# Mutating a nanobody against a viral glutaredoxin domain

The target is a glutaredoxin domain-containing protein from a viral metagenome.

Target sequence: MEETFVKPEEKAYTIYSKSGCPNCIKVKNFLQEKKQSFRVIDCDDYLIEDKELFLNIIQQLANKSVKTFPMVFHNGKFVGGFEDTINHFDVLNAFSDTDF

Starting nanobody: QVQLVESGGGSVQAGGSLRLSCVASGDIFGFSQVGWFRQAPGKEREGVAALKIIEGKRYYADSVKGRFTVSLDNAKNTVYLQMNSLKPEDTALYYCAAYDISLEDSPGPYPDNYWGQGTQVTVSA

The two are predicted to dock like this:
């Protein structure tokens, strides 16, 4: 798993997603509506292979414990789940650079 | 951890005024900014006004410039939004948020943002 693990995009959103996850669908739709560049990583096979190793890899990438889907990264940095992604997007994009 | 509680919403006629309050349950100076956001039915949530807490610098959406004023009372740990010359298009659920957006090369996760539950403002024609 470690050599084959797909790491977060350096200049886009990355959504670690699984089957049967309503919030995974919601966050994909949100980022599509916002016309953001994003990649979806299907984690079903990771979870079948070794869930504990998957969570340890995510924890190292996020620099915090993360156990719930979706697991969203932006520019390589951990954002959170669906609500965290909305909140992060809104504060980040509330005012343009020219407003300062 | 911080909790934010908005108050002061209500119904007013166009041209009226309201003052919104956002009381924080922790030290607001732990954040770089505090801001007001609003969401009208069927619309996306948008930024209205923000205050850089240390510098005291204020920012406004173009749609509210000259009509709205954001301020901070350090002694009461309270952020205000003074809304004057209200228009029907100002009708929305207004949220207070505390956040930090200066995160260029930090290796850690984005810091948590804190949001209130919202207070409704309704402006009739």
């Amino acid at each position: 798993m470690e050599e084959t693990f797909v790491k977060p995009e350096e200049k886009a959103y990355t959504i670690y997603s699984k089957s049967g996850c309503p919030n995974c669908i919601k966050v994909k739709n949100f980022l599509q509506e916002k016309k953001q560049s994003f990649r979806v990583i299907d984690c079903d096979d990771y979870l079948i292979e070794d869930k504990e190793l998957f969570l340890n890899i995510i924890q190292q990438l996020a620099n915090k414990s993360v156990k719930t889907f979706p697991m969203v990264f932006h520019n390589g940095k951990f954002v959170g789940g669906f609500e965290d992604t909305i909140n992060h997007f809104d504060v980040l994009n509330a005012f343009s650079d020219t407003d300062f | 951890q911080v909790q934010l509680v908005e108050s002061g919403g209500g119904s007013v006629q166009a041209g009226g005024s309201l003052r919104l309050s956002c009381v924080a349950s922790g030290d607001i100076f732990g954040f770089s900014q505090v801001g007001w956001f609003r969401q009208a039915p069927g619309k996306e949530r948008e930024g209205v006004a923000a205050l850089k807490i240390i510098e005291g610098k204020r920012y406004y959406a173009d749609s509210v410039k000259g009509r709205f004023t954001v301020s901070l009372d350090n002694a009461k740990n309270t952020v205000y939004l003074q809304m004057n010359s209200l228009k029907p298009e100002d009708t929305a659920l207004y949220y207070c948020a505390a956040y930090d957006i200066s995160l260029e090369d930090s290796p850690g996760p984005y810091p948590d943002n804190y949001w209130g539950q919202g207070t409704q403002v309704t402006v009739s024609a």

The site combines a strand region around target Lys77 and Phe78 with a helical surface carrying Asp90, Val91 and Phe95. Residues are numbered sequentially along each chain, without an antibody scheme. All structures and outcomes here are computed rather than measured.

Each round mutates the running best, and only predicted improvements carry forward.

## Round 1: P111N

Binder Pro111, in CDR3, has no stable contact with the target. With P111N in place, the nanobody is predicted to bind about as before. Asparagine finds no steady partner either, which may explain the tie.

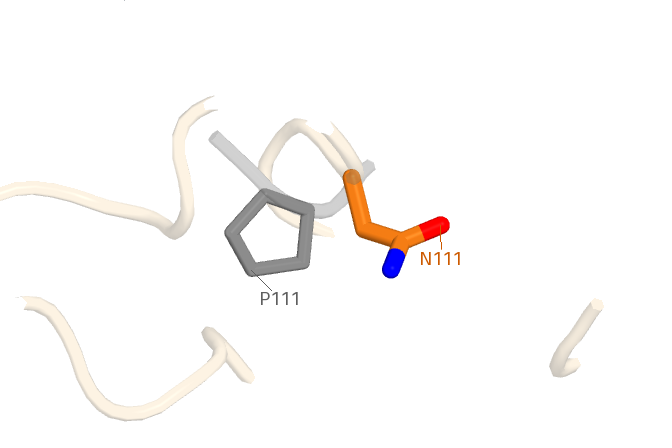
P111N, with the old side chain gray and the new one orange; target residues, blue elsewhere, are too distant to appear. In every panel, a dashed line is a polar contact in that particular model; the text goes by what most predictions agree on, which may be fewer bonds.

## Round 2: Y99R

Binder Tyr99, in CDR3, rests against target Val91. The computed verdict on Y99R is a large loss. No reliable bound arrangement emerges, plausibly because a charged group suits this hydrophobic patch poorly.

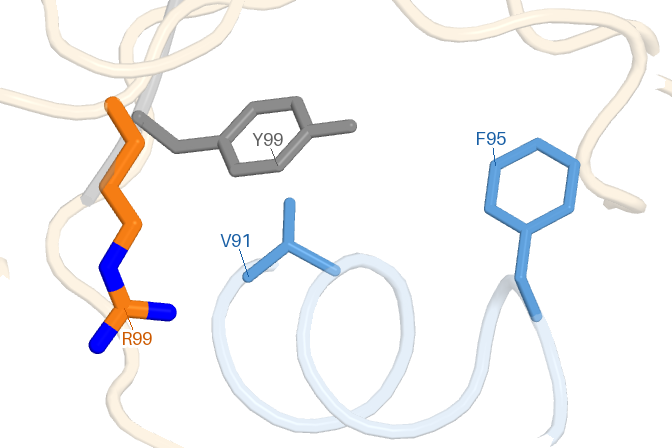
Y99R laid onto the earlier pose, beside target Val91 and Phe95.

## Round 3: N113F

Binder Asn113, in CDR3, grazes target Asn87, His88 and Val91. N113F is expected to bind neither tighter nor looser than the running best. The ring packs against those same residues, so extra contact alone is apparently not enough.

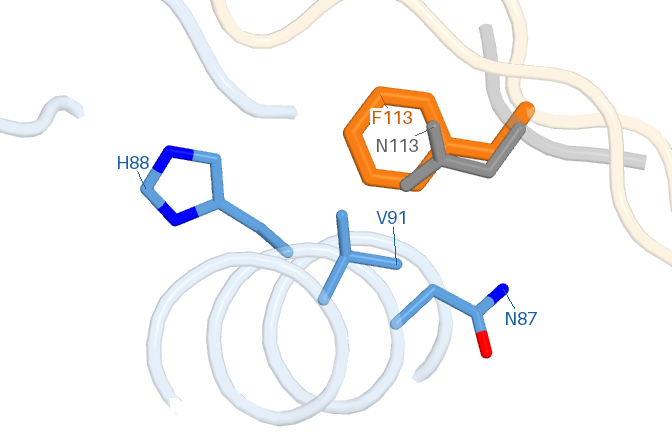
N113F with target Asn87, His88 and Val91.

## Round 4: S106R and P109L

In CDR3, Ser106 has a backbone hydrogen bond with target Lys77, while Pro109 leans on target Lys64 and Phe78. The predicted outlook for S106R with P109L is neutral. Arginine only brushes Lys77, and leucine skims target Ala62 and Lys77, so the original contacts appear replaceable.

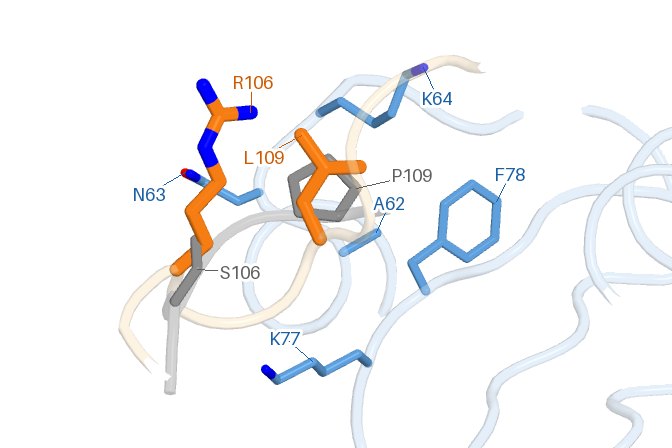
S106R and P109L with target Ala62, Lys64, Lys77 and Phe78.

## Round 5: P109F and Y110D

Binder Pro109 meets target Lys64 and Phe78. Its neighbor Tyr110 hydrogen-bonds to target His74, lies against Lys77, Val79 and His88, and pairs backbones with Phe78. With P109F and Y110D, predicted binding is far looser, and the complex cannot be modelled confidently. Trading a well-packed ring for a small acid is a plausible cause, though neither mutation is tested alone.

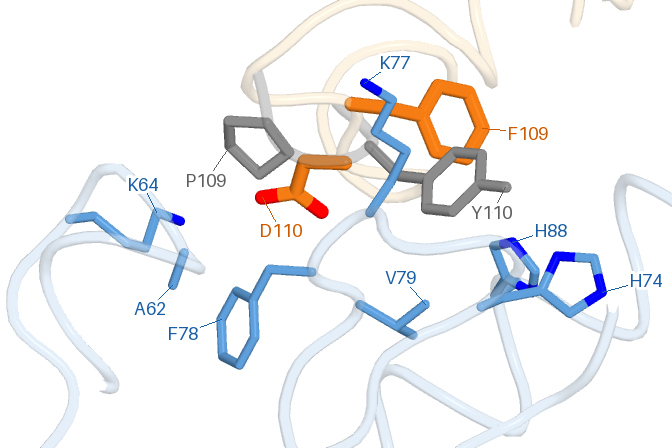
P109F and Y110D with target Lys64, His74, Lys77, Phe78, Val79 and His88.

## Round 6: K52M

Binder Lys52, in CDR2, lies against target Phe100. The predicted verdict on K52M is a large loss, with no dependable pose. Methionine keeps a long side chain but drops the charge, suggesting that the amino group matters in a way the contacts don't reveal.

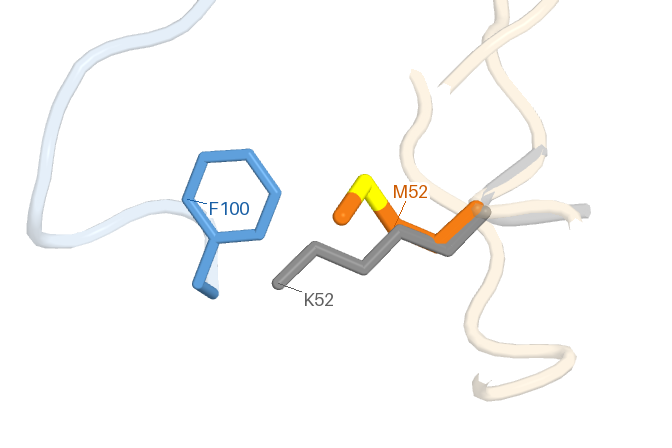
K52M laid onto the earlier pose, beside target Phe100.

## Round 7: N113S

Binder Asn113 lightly touches target Asn87, His88 and Val91. N113S is predicted to make a tighter binder than the running best, and it carries forward. Serine only grazes Asn87, so the contacts don't explain the gain.

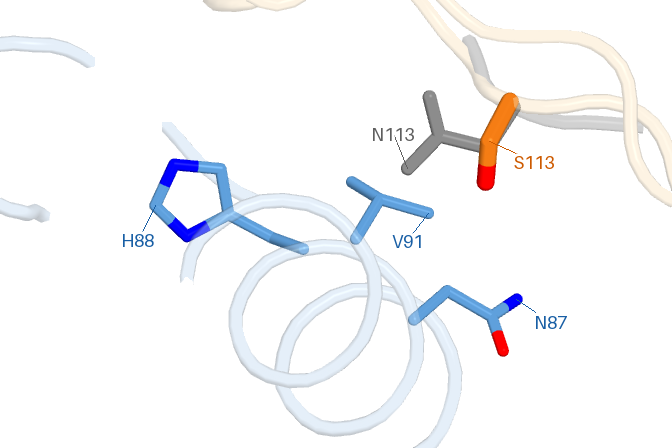
N113S with target Asn87, His88 and Val91.

## Round 8: E104D

Binder Glu104, in CDR3, just reaches target Lys77 and Leu92. The computed outlook for E104D is positive, and it joins N113S. Aspartate forms a salt bridge with Lys77, probably because the shorter side chain places its charge better. Elsewhere, binder Ala50 gains contact with target Phe100, while binder Asp112 loses a salt bridge to target Lys64.

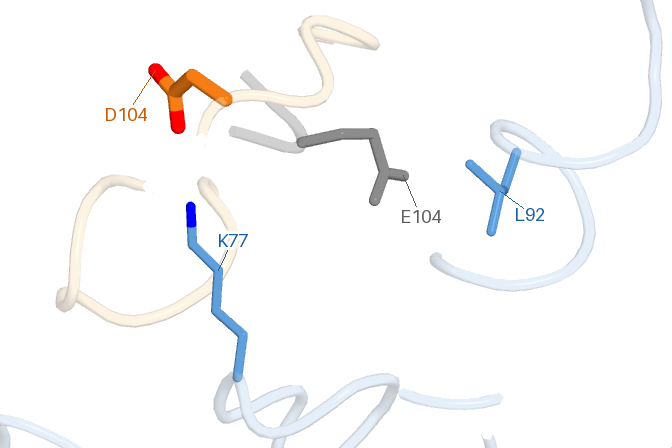
E104D with target Lys77 and Leu92.

## Round 9: G108N and P111N

Binder Gly108, in CDR3, now skims target Ala62, Asn63 and Lys77, while binder Pro111 has no steady partner. With G108N and P111N, modelled binding is much looser. The new Asn108 makes a backbone hydrogen bond with target Lys77, and Asn111 hydrogen-bonds to target His88. However, binder Pro109 loses its packing against target Lys64 and Phe78, hinting at a distorted loop.

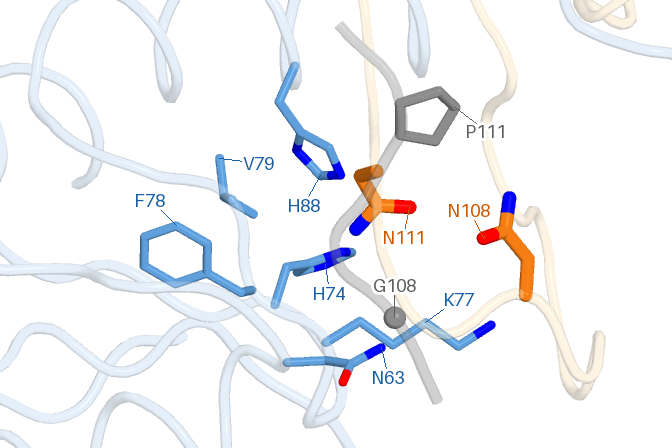
G108N and P111N with target Asn63, Lys77, Phe78 and His88.

## Round 10: Y99F and P109A

Binder Tyr99 contacts target Val91, and binder Pro109 contacts target Asn63, Lys64 and Phe78. The computed verdict on Y99F with P109A is neutral. Phenylalanine still meets Val91, suggesting that the hydroxyl is dispensable. Alanine retains Phe78 and pairs backbones with target Ala62, while binder Asp112 regains its salt bridge.

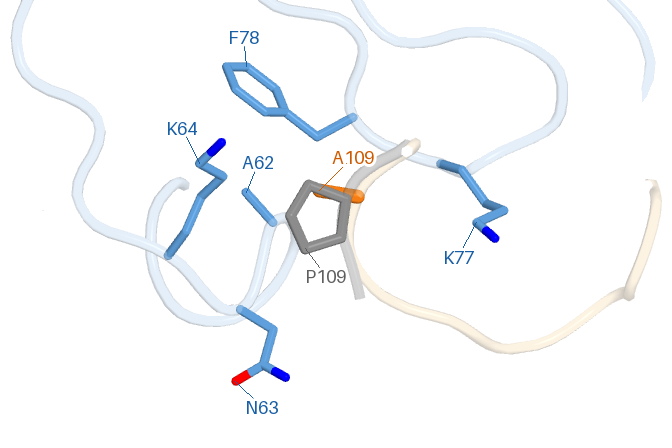
P109A with target Ala62, Asn63, Lys64, Lys77 and Phe78.

## Round 11: G108N

Binder Gly108 brushes target Ala62, Asn63 and Lys77. G108N alone is predicted to make a far looser binder. Asparagine lands on a different patch, hydrogen-bonding to the backbone of target Leu92 and Ala94. Glycine may permit a loop shape or close approach that asparagine disrupts.

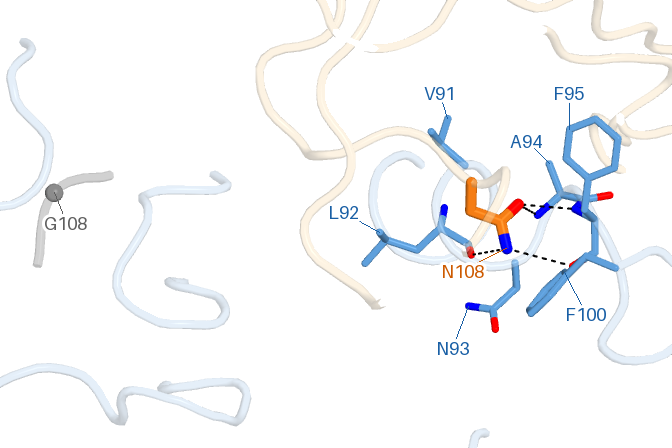
G108N, with the old binder laid onto the new pose, near target Leu92, Asn93 and Ala94.

## Round 12: P111N

Binder Pro111 still lacks a lasting target contact. On the running best, the predicted outlook for P111N is strongly negative. Asparagine grazes target Phe78 and Val79, and the nanobody shifts. The same mutation is neutral in round 1, so proline's rigidity may matter more once N113S and E104D are present.

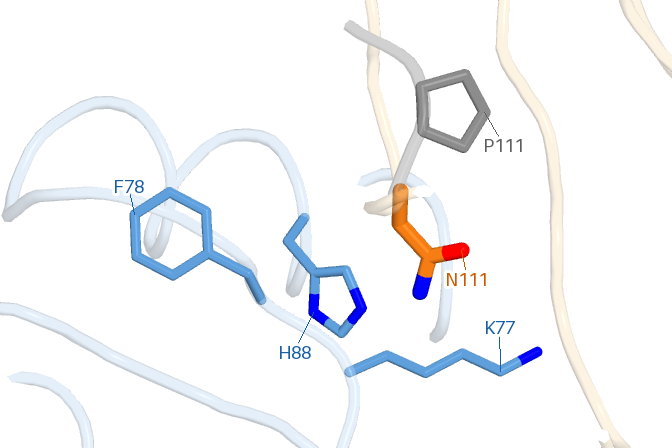
P111N with target Lys77, Phe78 and His88.

## Round 13: Y99A and G108N

Binder Tyr99 sits against target Val91, and binder Gly108 skims target Ala62, Asn63 and Lys77. With Y99A and G108N, the nanobody is expected to bind far more loosely. Alanine still reaches Val91 and asparagine brushes Lys77, but the pose moves. G108N is damaging alone, so the cost of Y99A is unclear.

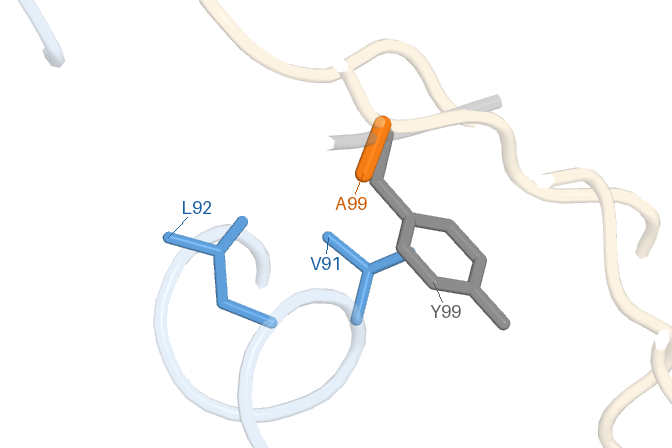
Y99A, with the old binder laid onto the new pose, near target Val91 and Leu92.

## Round 14: R58L and Y110I

Binder Arg58, in CDR2, grazes target Asp99 and Phe100. Binder Tyr110 nestles between the target's strand region and His88, hydrogen-bonding to the His74 backbone. The predicted verdict on R58L with Y110I is a loss. Leucine makes no stable contact. Isoleucine keeps much of the packing and the backbone pairing with target Phe78, but loses His74. The missing tyrosine may be responsible, though the mutations aren't separated.

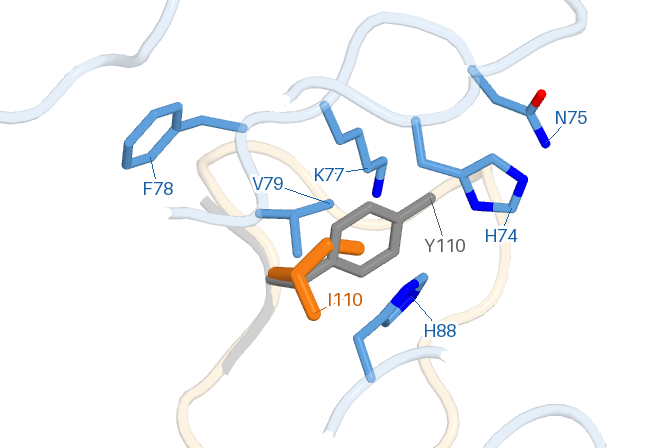
Y110I with target His74, Lys77, Phe78, Val79 and His88.

## Round 15: Q33Y

Binder Gln33, in CDR1, rests against target Phe100. Q33Y is predicted to bind much more loosely than the running best. No convincing pose is found, perhaps because the bulky ring crowds the target's tail.

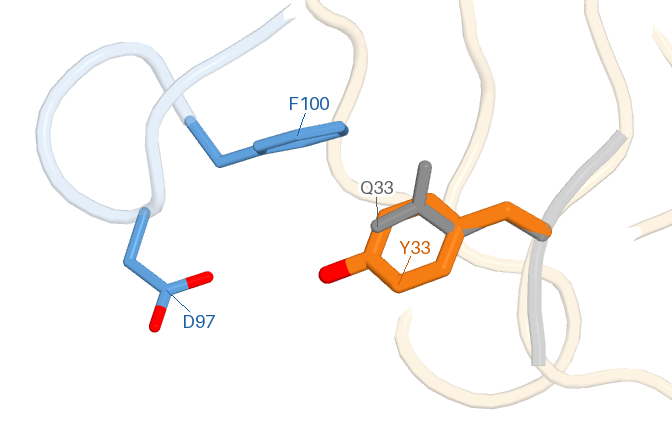
Q33Y laid onto the earlier pose, beside target Asp97 and Phe100.

## Round 16: I101L

Binder Ile101, in CDR3, contacts target Leu92. The modelled outlook for I101L is neutral. Leucine meets target Val91 instead, apparently an even trade of hydrophobic contacts.

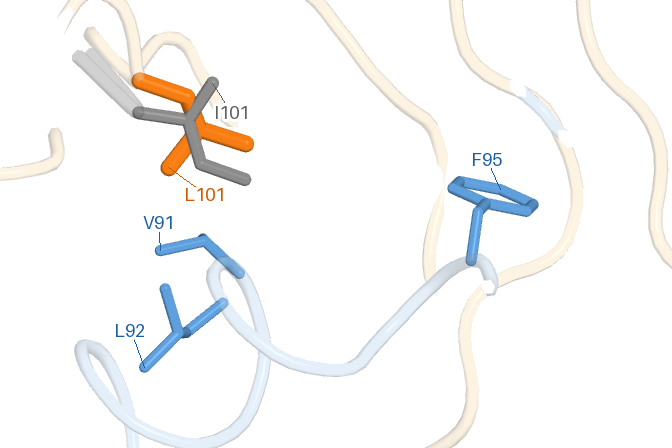
I101L with target Val91, Leu92 and Phe95.

## Round 17: R58L and L103Y

Binder Arg58 brushes target Asp99 and Phe100, and Leu103, in CDR3, just reaches target Leu92. With R58L and L103Y, the nanobody is predicted to bind more tightly, and both are kept. The new Leu58 has no steady partner, and Tyr103 only skims target His88 and Leu92. These contacts don't explain the gain, and neither mutation can take sole credit.

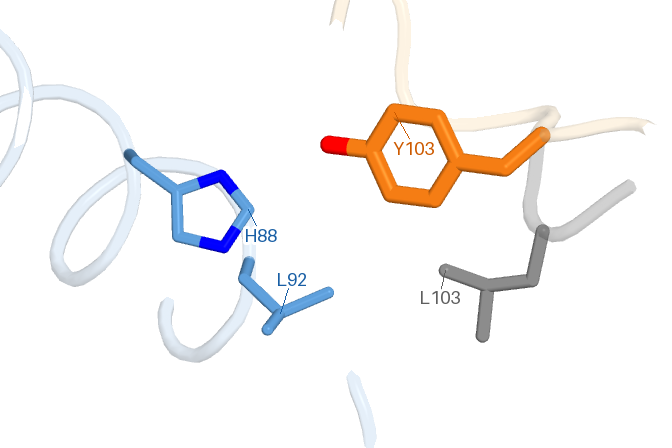
L103Y with target His88 and Leu92.

## The final design

The overall best carries R58L, L103Y, E104D and N113S, and its predicted binding is far better than the starting nanobody's.

Final sequence: QVQLVESGGGSVQAGGSLRLSCVASGDIFGFSQVGWFRQAPGKEREGVAALKIIEGKLYYADSVKGRFTVSLDNAKNTVYLQMNSLKPEDTALYYCAAYDISYDDSPGPYPDSYWGQGTQVTVSA

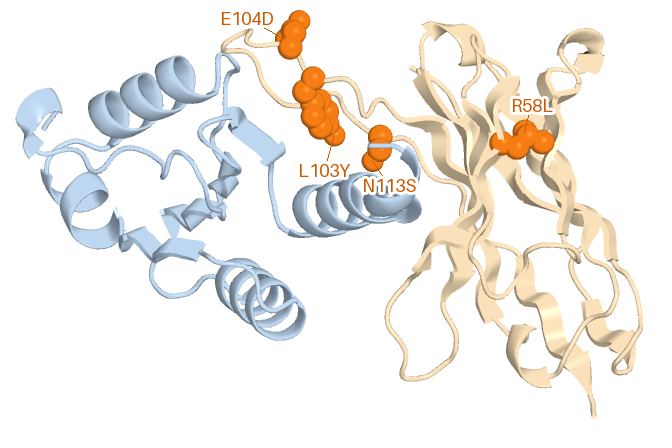
The final complex, with the target pale blue, the binder pale orange and the mutated side chains as orange spheres.

## What this target wants

Along the target's helical surface, the predictions favor an aromatic ring at binder position 99 against target Val91. Binder Phe37, Ala50, Tyr59 and Trp115 add packing around target Val91 and Phe95, while framework Glu44 and Arg45 form salt bridges with target Lys34 and Asp90, respectively. These supporting positions are never mutated, so their preferences are untested.

At the strand, the predictions favor a short acid at binder 104 facing target Lys77, and tyrosine at binder 110 reaching target His74. They also favor serine at binder 113 and the Leu58 and Tyr103 pair, for less obvious reasons. Binder positions 101, 106 and 109 tolerate some change.

The predictions argue against arginine at binder 99, tyrosine at 33, methionine at 52, and asparagine at 108 or, in the improved loop, 111. Even a glycine or proline with little target contact may be holding the rest of the interface in place.